# Substitutions in an antibody Fv against a hydrogenase maturation protease

The target was a hydrogenase maturation protease from Halobacteroidaceae, or possibly one domain of it.

Target sequence: MSYRLAVIGLGDIRKQDKGVAIYLIEKLKVMFSEKLDISFINGGADGEDLFETLQSIQAEKVVILDTMRELIQPGELDYLIIKPTESKSLKELLMVTIGIFSDSWGKKLSTALSDKFYDILNKISNIIKDLLN

Starting Fv: VH: QITLKESGPTLVKPTQTLTLTCTFSGFLPGIPSLNGSWIRQPPGKALEWLASILHNDKKSNNPSLKSRLTVTKDTSKNQVVLTMTNMDPVDTATYYCARTFLGRVIRGLLTIWGQGTLVTVSS VL: DIQMTQSPSSLSTSVGDRVTITCRASQDISKYLAWYQQKPGKAPKLLIYAASNLQSGVASRFSGSGSGTDFTFTISSLQPEDVATYFCQQGYSMSLTFGQGTKLEIK

Modelled complex:
Amino acid sequence: MSYRLAVIGLGDIRKQDKGVAIYLIEKLKVMFSEKLDISFINGGADGEDLFETLQSIQAEKVVILDTMRELIQPGELDYLIIKPTESKSLKELLMVTIGIFSDSWGKKLSTALSDKFYDILNKISNIIKDLLN
Amino acid sequence: QITLKESGPTLVKPTQTLTLTCTFSGFLPGIPSLNGSWIRQPPGKALEWLASILHNDKKSNNPSLKSRLTVTKDTSKNQVVLTMTNMDPVDTATYYCARTFLGRVIRGLLTIWGQGTLVTVSS
Amino acid sequence: DIQMTQSPSSLSTSVGDRVTITCRASQDISKYLAWYQQKPGKAPKLLIYAASNLQSGVASRFSGSGSGTDFTFTISSLQPEDVATYFCQQGYSMSLTFGQGTKLEIK
Repeated sequence: MSYRLAVIGLGDIRKQDKGVAIYLIEKLKVMFSEKLDISFINGGADGEDLFETLQSIQAEKVVILDTMRELIQPGELDYLIIKPTESKSLKELLMVTIGIFSDSWGKKLSTALSDKFYDILNKISNIIKDLLN
Repeated sequence: QITLKESGPTLVKPTQTLTLTCTFSGFLPGIPSLNGSWIRQPPGKALEWLASILHNDKKSNNPSLKSRLTVTKDTSKNQVVLTMTNMDPVDTATYYCARTFLGRVIRGLLTIWGQGTLVTVSS
Repeated sequence: DIQMTQSPSSLSTSVGDRVTITCRASQDISKYLAWYQQKPGKAPKLLIYAASNLQSGVASRFSGSGSGTDFTFTISSLQPEDVATYFCQQGYSMSLTFGQGTKLEIK
């Protein structure tokens, strides 16, 4: 089955804010539950096999949600658009890097990022809507 | 799609201060991040990175030019600004701005470049 | 400061030939290496990111490989439009550095 869009979250829910992409894809999956042409994937913590996975992916477009502490303001997003040439189906890849406050051990978002969670969710939701148009 | 354009003087005299502005424009999903880098290229020579500023205001300057460089941004105008003091004829070069992408999987990538502006330093 | 040593500095070869350019980093930079093409009077254009991945709109004859300190850029069959200067660039450090460039010409 080929999807119009796959959303891959990279993160670790055991390391506070480093899990934010996983929480986001869980919420997005509910929000877009009537759209059968979107796939939501937990891509693991560090993306070691990401580009290998992308070579075989069954989607026209991919959004990757990643996290970064320190170099991107927490709660802010940075973007990179790529059109890979090595995949048979993939035509566009969007990498989204989410700034985070903490990646210490802990099974919850920091309070500071939790307060920004729904703003981030809305931004990602709008990106998804734009990619589907 | 994001585009970048350099603006500023094309001729400066030795000892003067150069100020260049990079203006970001175009459409991106969500709120645009102003991660900008300045790179120069003397005629016929290699590319030399000068300075970067990130959306969170973290800055990095080429250590060989550190005291001469200031990089700032204006998010309301989508601009990144380079100031370089005490210009000399050896600083004659094409100056580019470029968008810098950062992530854990991809780092330090200059994804989109402006067309460049030639700055001549001459008495 | 991470030094990038690129070789050769210039190369003249024939249409259809295989072109190989190397780049060596002074320390381990993992796969945080990019390759750019620059034609006269133009800004550099990103060809390859993360050492081996082709950017959008880049022909499949271009490829890259390597990790750590030693990196290779290849054009499998040189075309006339590939005449340009090619640069490697490390992004591992916030203090970005470029190789000195390789000027590619056709005999």

The site centred on the target strand from E76 to L80, along with hydrophobic F51, L71 and M95 and acidic D46 and D66. Numbering is sequential along each chain, not by an antibody scheme. All structures and binding effects were computed, not measured.

## Trial 1: G to K at heavy-chain position 103

This CDR-H3 glycine only grazed target D66, M68 and T97. Against the starting design, the lysine variant lost heavily on predicted affinity. It could not be placed reliably, but a long, charged side chain may have been hard to bury here, even near an aspartate.

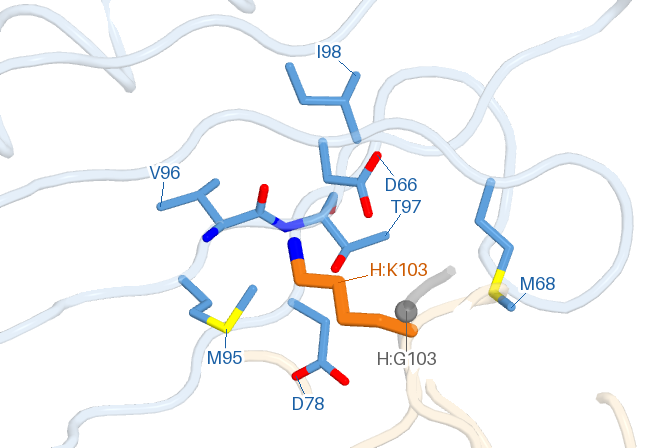
Heavy-chain G to K at 103, laid onto the earlier pose near target D66, M68 and T97, with the old residue gray, the new orange and the target blue. These views use one predicted model apiece and draw its polar contacts as dashes; the description keeps to bonds found in a majority of the models.

## Trial 2: G to F at heavy-chain position 103

Phenylalanine replaced the same glycine beside target D66. Predicted affinity went sharply down. The pose was uncertain, though a rigid ring plausibly needed more room than was available.

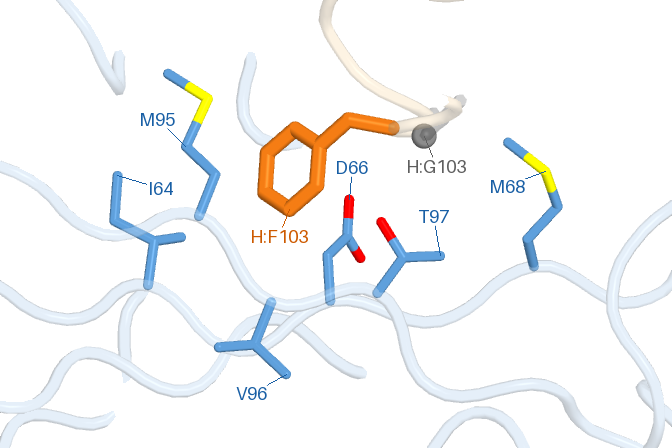
Heavy-chain G to F at 103, with target D66, M68 and M95.

## Trial 3: F to T at heavy-chain position 101

This CDR-H3 phenylalanine lay against target D78, Y79, L80 and M95. Relative to the start, threonine seemed to strongly disfavor complex formation in the model. No dependable structure emerged; a small polar side chain probably could not cover the same surface.

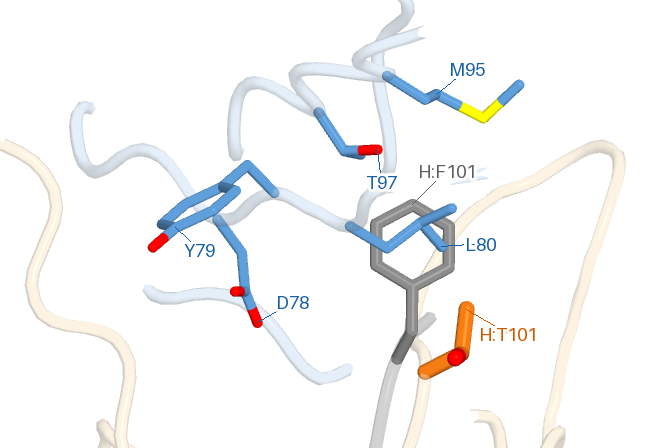
Heavy-chain F to T at 101, with target D78, Y79, L80 and M95.

## Trial 4: V to Y at heavy-chain position 105

The valine, also in CDR-H3, rested on target F51 and M95. The tyrosine variant's predicted affinity sank below that of the start. Its contacts were unresolved, but tyrosine may have been too bulky for this hydrophobic patch.

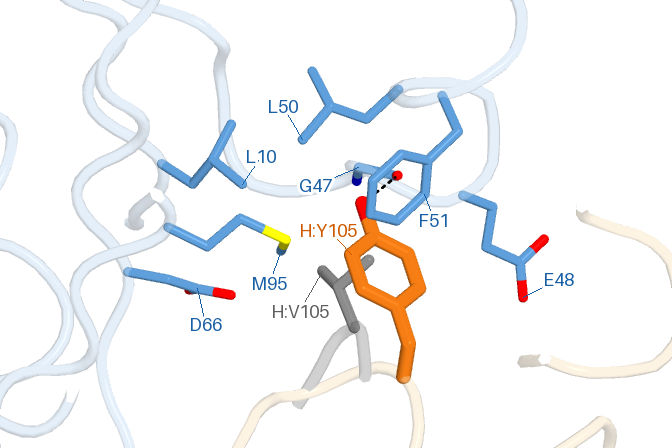
Heavy-chain V to Y at 105, with target L50, F51 and M95.

## Trial 5: L to R at heavy-chain position 28

This CDR-H1 leucine leaned on target Y79. With arginine in place, the target was predicted to be engaged about as well as before. Arginine formed a salt bridge with target E92 but approached the like-charged K61, and heavy-chain I31 left target K123. These effects may have cancelled, and leucine stayed.

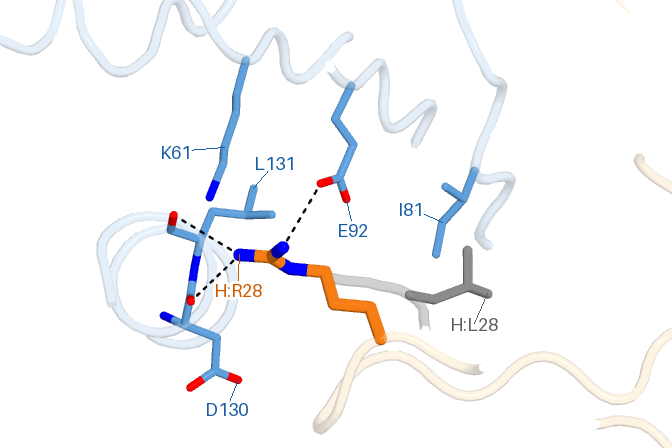
Heavy-chain L to R at 28, with the old binder laid onto the new pose near target K61 and E92.

## Trial 6: G to M at heavy-chain position 103

Methionine replaced the glycine that skimmed target D66, M68 and T97. The variant roughly tied with the start on predicted affinity and was not kept. Methionine settled against target D66, M95 and V96, while heavy-chain R104 lost its hold on target T67. A flexible, uncharged chain apparently fitted, at some cost to its neighbor.

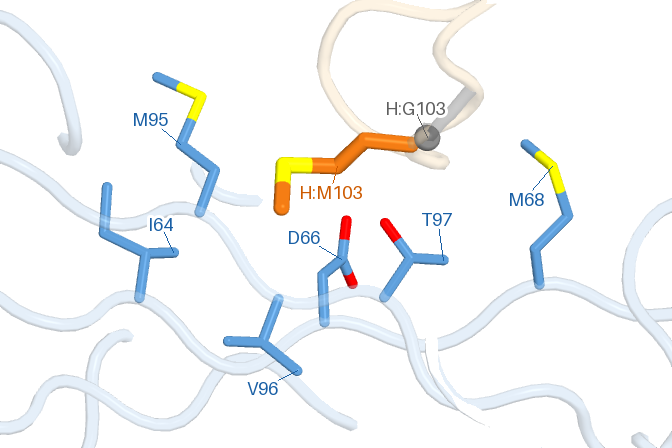
Heavy-chain G to M at 103, with target D66, M95 and V96.

## Trial 7: K to R at heavy-chain position 58

This CDR-H2 lysine touched target L71. With arginine, predicted affinity was essentially flat, so lysine stayed. Arginine kept the contact and added a salt bridge to target E70, perhaps worth little because water competes for surface charges.

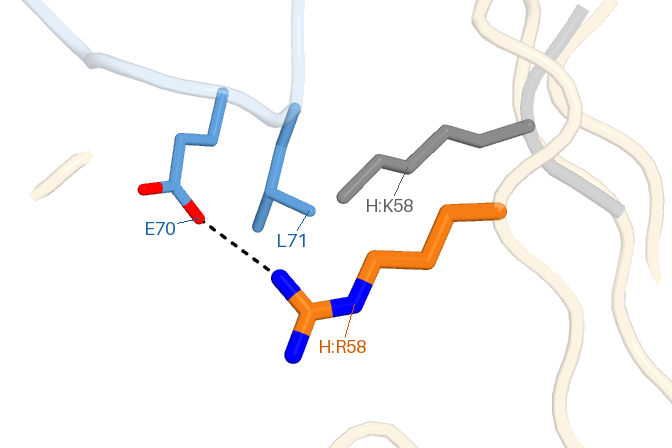
Heavy-chain K to R at 58, with target E70 and L71.

## Trial 8: V to G at heavy-chain position 105

This substitution removed the side chain that met target F51 and M95. It was predicted to strongly disfavor complex formation. No trustworthy pose resulted, but glycine probably both gave up hydrophobic contact and loosened the loop.

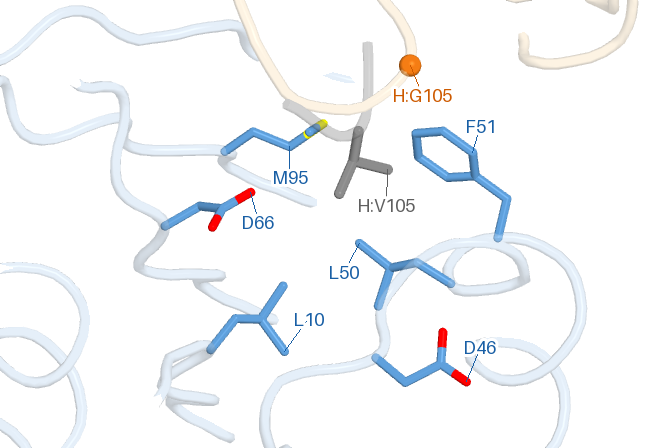
Heavy-chain V to G at 105, with target L50, F51 and M95.

## Trial 9: R to Y at heavy-chain position 104

Although close to target K18, this CDR-H3 arginine formed salt bridges with target D46 and D66 and hydrogen bonds to the backbone of A45 and T67. The tyrosine variant's predicted affinity fell below that of the start. Its placement was unclear, but a neutral ring presumably could not replace the charge pairing.

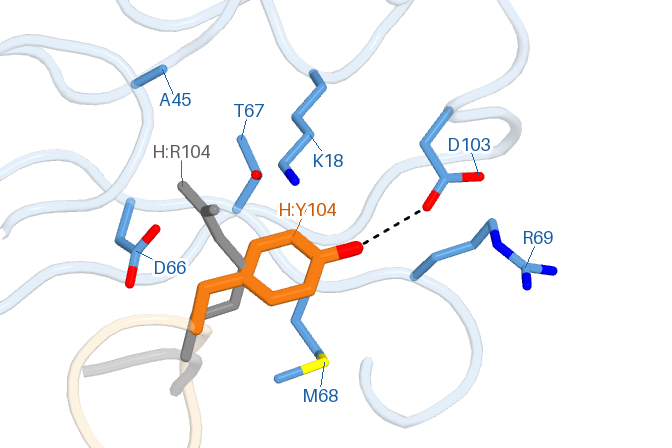
Heavy-chain R to Y at 104, with target K18, A45, D66 and T67.

## Trial 10: L to S at light-chain position 54

This CDR-L2 leucine brushed target I82 through T85. With serine in place, the target was predicted to be engaged better, making this the best design so far. Serine had no lasting target contact. Elsewhere, heavy-chain I2 and L28 gained contacts with target Y79, while heavy-chain I31 and R104 lost others. The local contacts did not explain the gain.

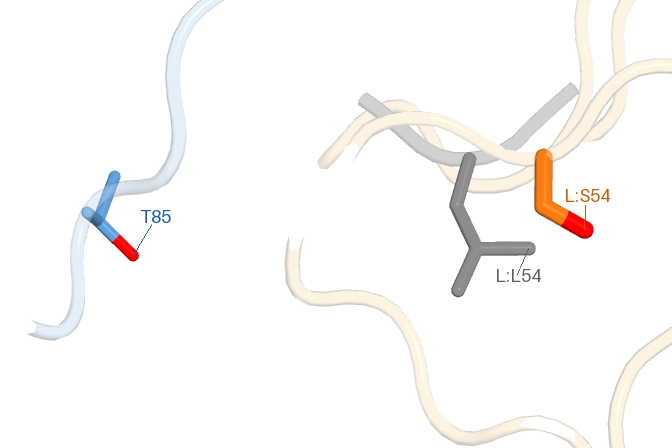
Light-chain L to S at 54, with target T85.

## Trial 11: R to W at heavy-chain position 104

The arginine still paired with target D46 and D66. Against the best design so far, the tryptophan variant lost on predicted affinity. Its ring lay against target K18 and its backbone bonded to target D66 and T67, but the salt bridges were gone. As with tyrosine, the missing charge was the likely cause.

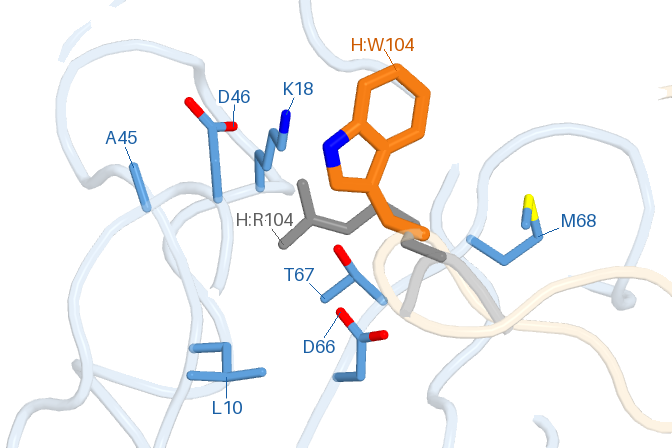
Heavy-chain R to W at 104, with target K18, D46, D66 and T67.

## Trial 12: H to N at heavy-chain position 55

This CDR-H2 histidine scarcely reached target E76. With asparagine, predicted affinity went far up, and the substitution joined light-chain S54 in the best design so far. Asparagine hydrogen-bonded to target E76, heavy-chain N56 bonded to the backbone of target E70, and heavy-chain R104 gained bonds to target D66 and T67. The compact amide probably met the carboxylate at a better angle and helped seat the loop.

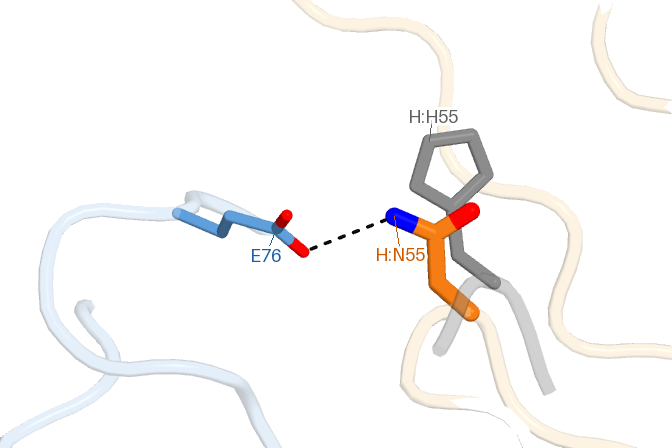
Heavy-chain H to N at 55, with target E76.

## Trial 13: L to Q at heavy-chain position 28

The leucine now held target Y79 through both packing and a backbone hydrogen bond. The glutamine variant's predicted affinity stayed about level with the best design so far, and it was not kept. Both interactions survived, suggesting that they did not require leucine.

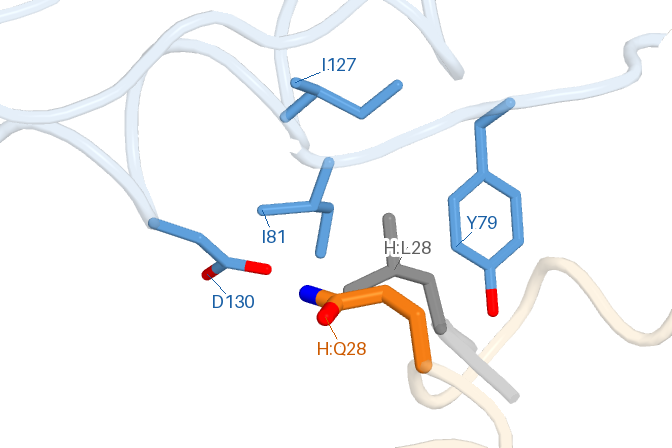
Heavy-chain L to Q at 28, with target Y79 and I81.

## Trial 14: F to I at heavy-chain position 101

Isoleucine replaced the ring spanning target D78 to L80 and M95. In the model it seemed to strongly disfavor complex formation, and no reliable pose was found. Together with threonine, this suggested that the ring's breadth mattered beyond hydrophobicity alone.

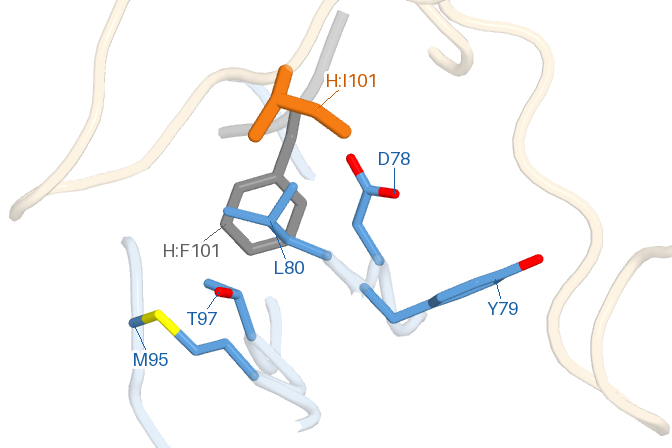
Heavy-chain F to I at 101, with target D78, Y79, L80 and M95.

## Trial 15: G to I at heavy-chain position 103

The glycine still lay lightly against target D66, M68 and T97. With isoleucine in place, predicted engagement was far worse than for the best design so far. The structure was unresolved, but isoleucine branches next to the backbone and probably could not bend into the space as methionine had.

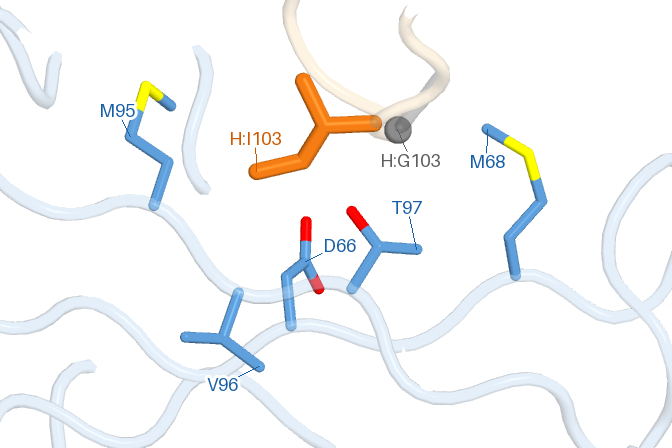
Heavy-chain G to I at 103, with target D66, M68 and T97.

## Trial 16: F to I at heavy-chain position 27

This CDR-H1 phenylalanine made only glancing contact with target Y79. The isoleucine variant lost by a wide margin on predicted affinity. Isoleucine did pack against Y79, but heavy-chain N55 and N56 lost their hydrogen bonds to the target, and heavy-chain F101 left target D78. The ring may have supported the loops from within the antibody.

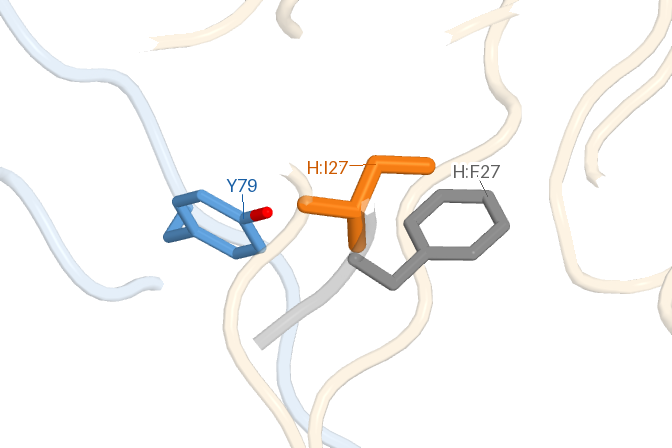
Heavy-chain F to I at 27, with target Y79.

## Trial 17: S to V at heavy-chain position 33

This CDR-H1 serine hydrogen-bonded to target D78. With valine, predicted affinity went up, and the substitution was kept. Valine only brushed target L77 and D78, and heavy-chain I31 lost contact with target I127, so the contacts did not explain the gain. The serine's bond may have been dispensable because heavy-chain N35 and R99 also engaged D78.

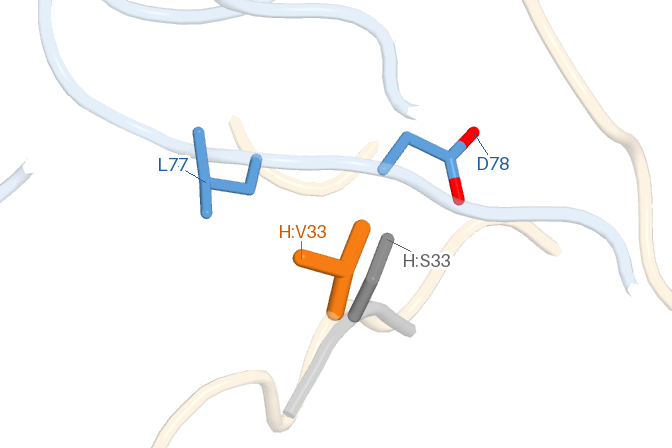
Heavy-chain S to V at 33, with target L77 and D78.

## The substitutions carried forward

The best design overall combined L to S at light-chain position 54, H to N at heavy-chain position 55 and S to V at heavy-chain position 33. It was predicted to bind far better than the start, with a confidently modelled interface.

Final Fv: VH: QITLKESGPTLVKPTQTLTLTCTFSGFLPGIPVLNGSWIRQPPGKALEWLASILNNDKKSNNPSLKSRLTVTKDTSKNQVVLTMTNMDPVDTATYYCARTFLGRVIRGLLTIWGQGTLVTVSS VL: DIQMTQSPSSLSTSVGDRVTITCRASQDISKYLAWYQQKPGKAPKLLIYAASNSQSGVASRFSGSGSGTDFTFTISSLQPEDVATYFCQQGYSMSLTFGQGTKLEIK

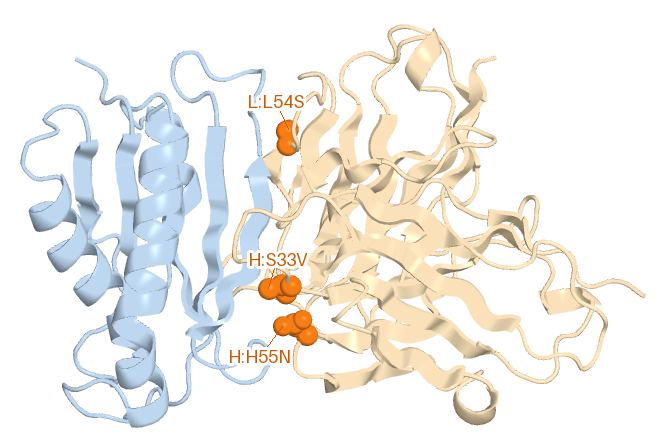
The whole final complex, with the target pale blue, the binder pale orange and side chains that differ from the start as orange spheres.

## What this target wants from a binder

The predictions favored an interface carried by heavy-chain CDR-H3: an aromatic ring at 101 over target Y79, L80 and M95, arginine at 104 for target D46 and D66, and a compact hydrophobic residue at 105 against target F51. Heavy-chain R99 paired with target D78, though it was never varied. Around this core, they favored asparagine at heavy-chain 55 for target E76, phenylalanine at heavy-chain 27, valine at heavy-chain 33 and serine at light-chain 54.

On the heavy chain, the predictions argued against charged, aromatic or branched replacements for glycine at 103, smaller residues at 27 or 101, neutral rings at 104, and either glycine or a bulky ring at 105. New salt bridges from 28 and 58 brought no predicted gain.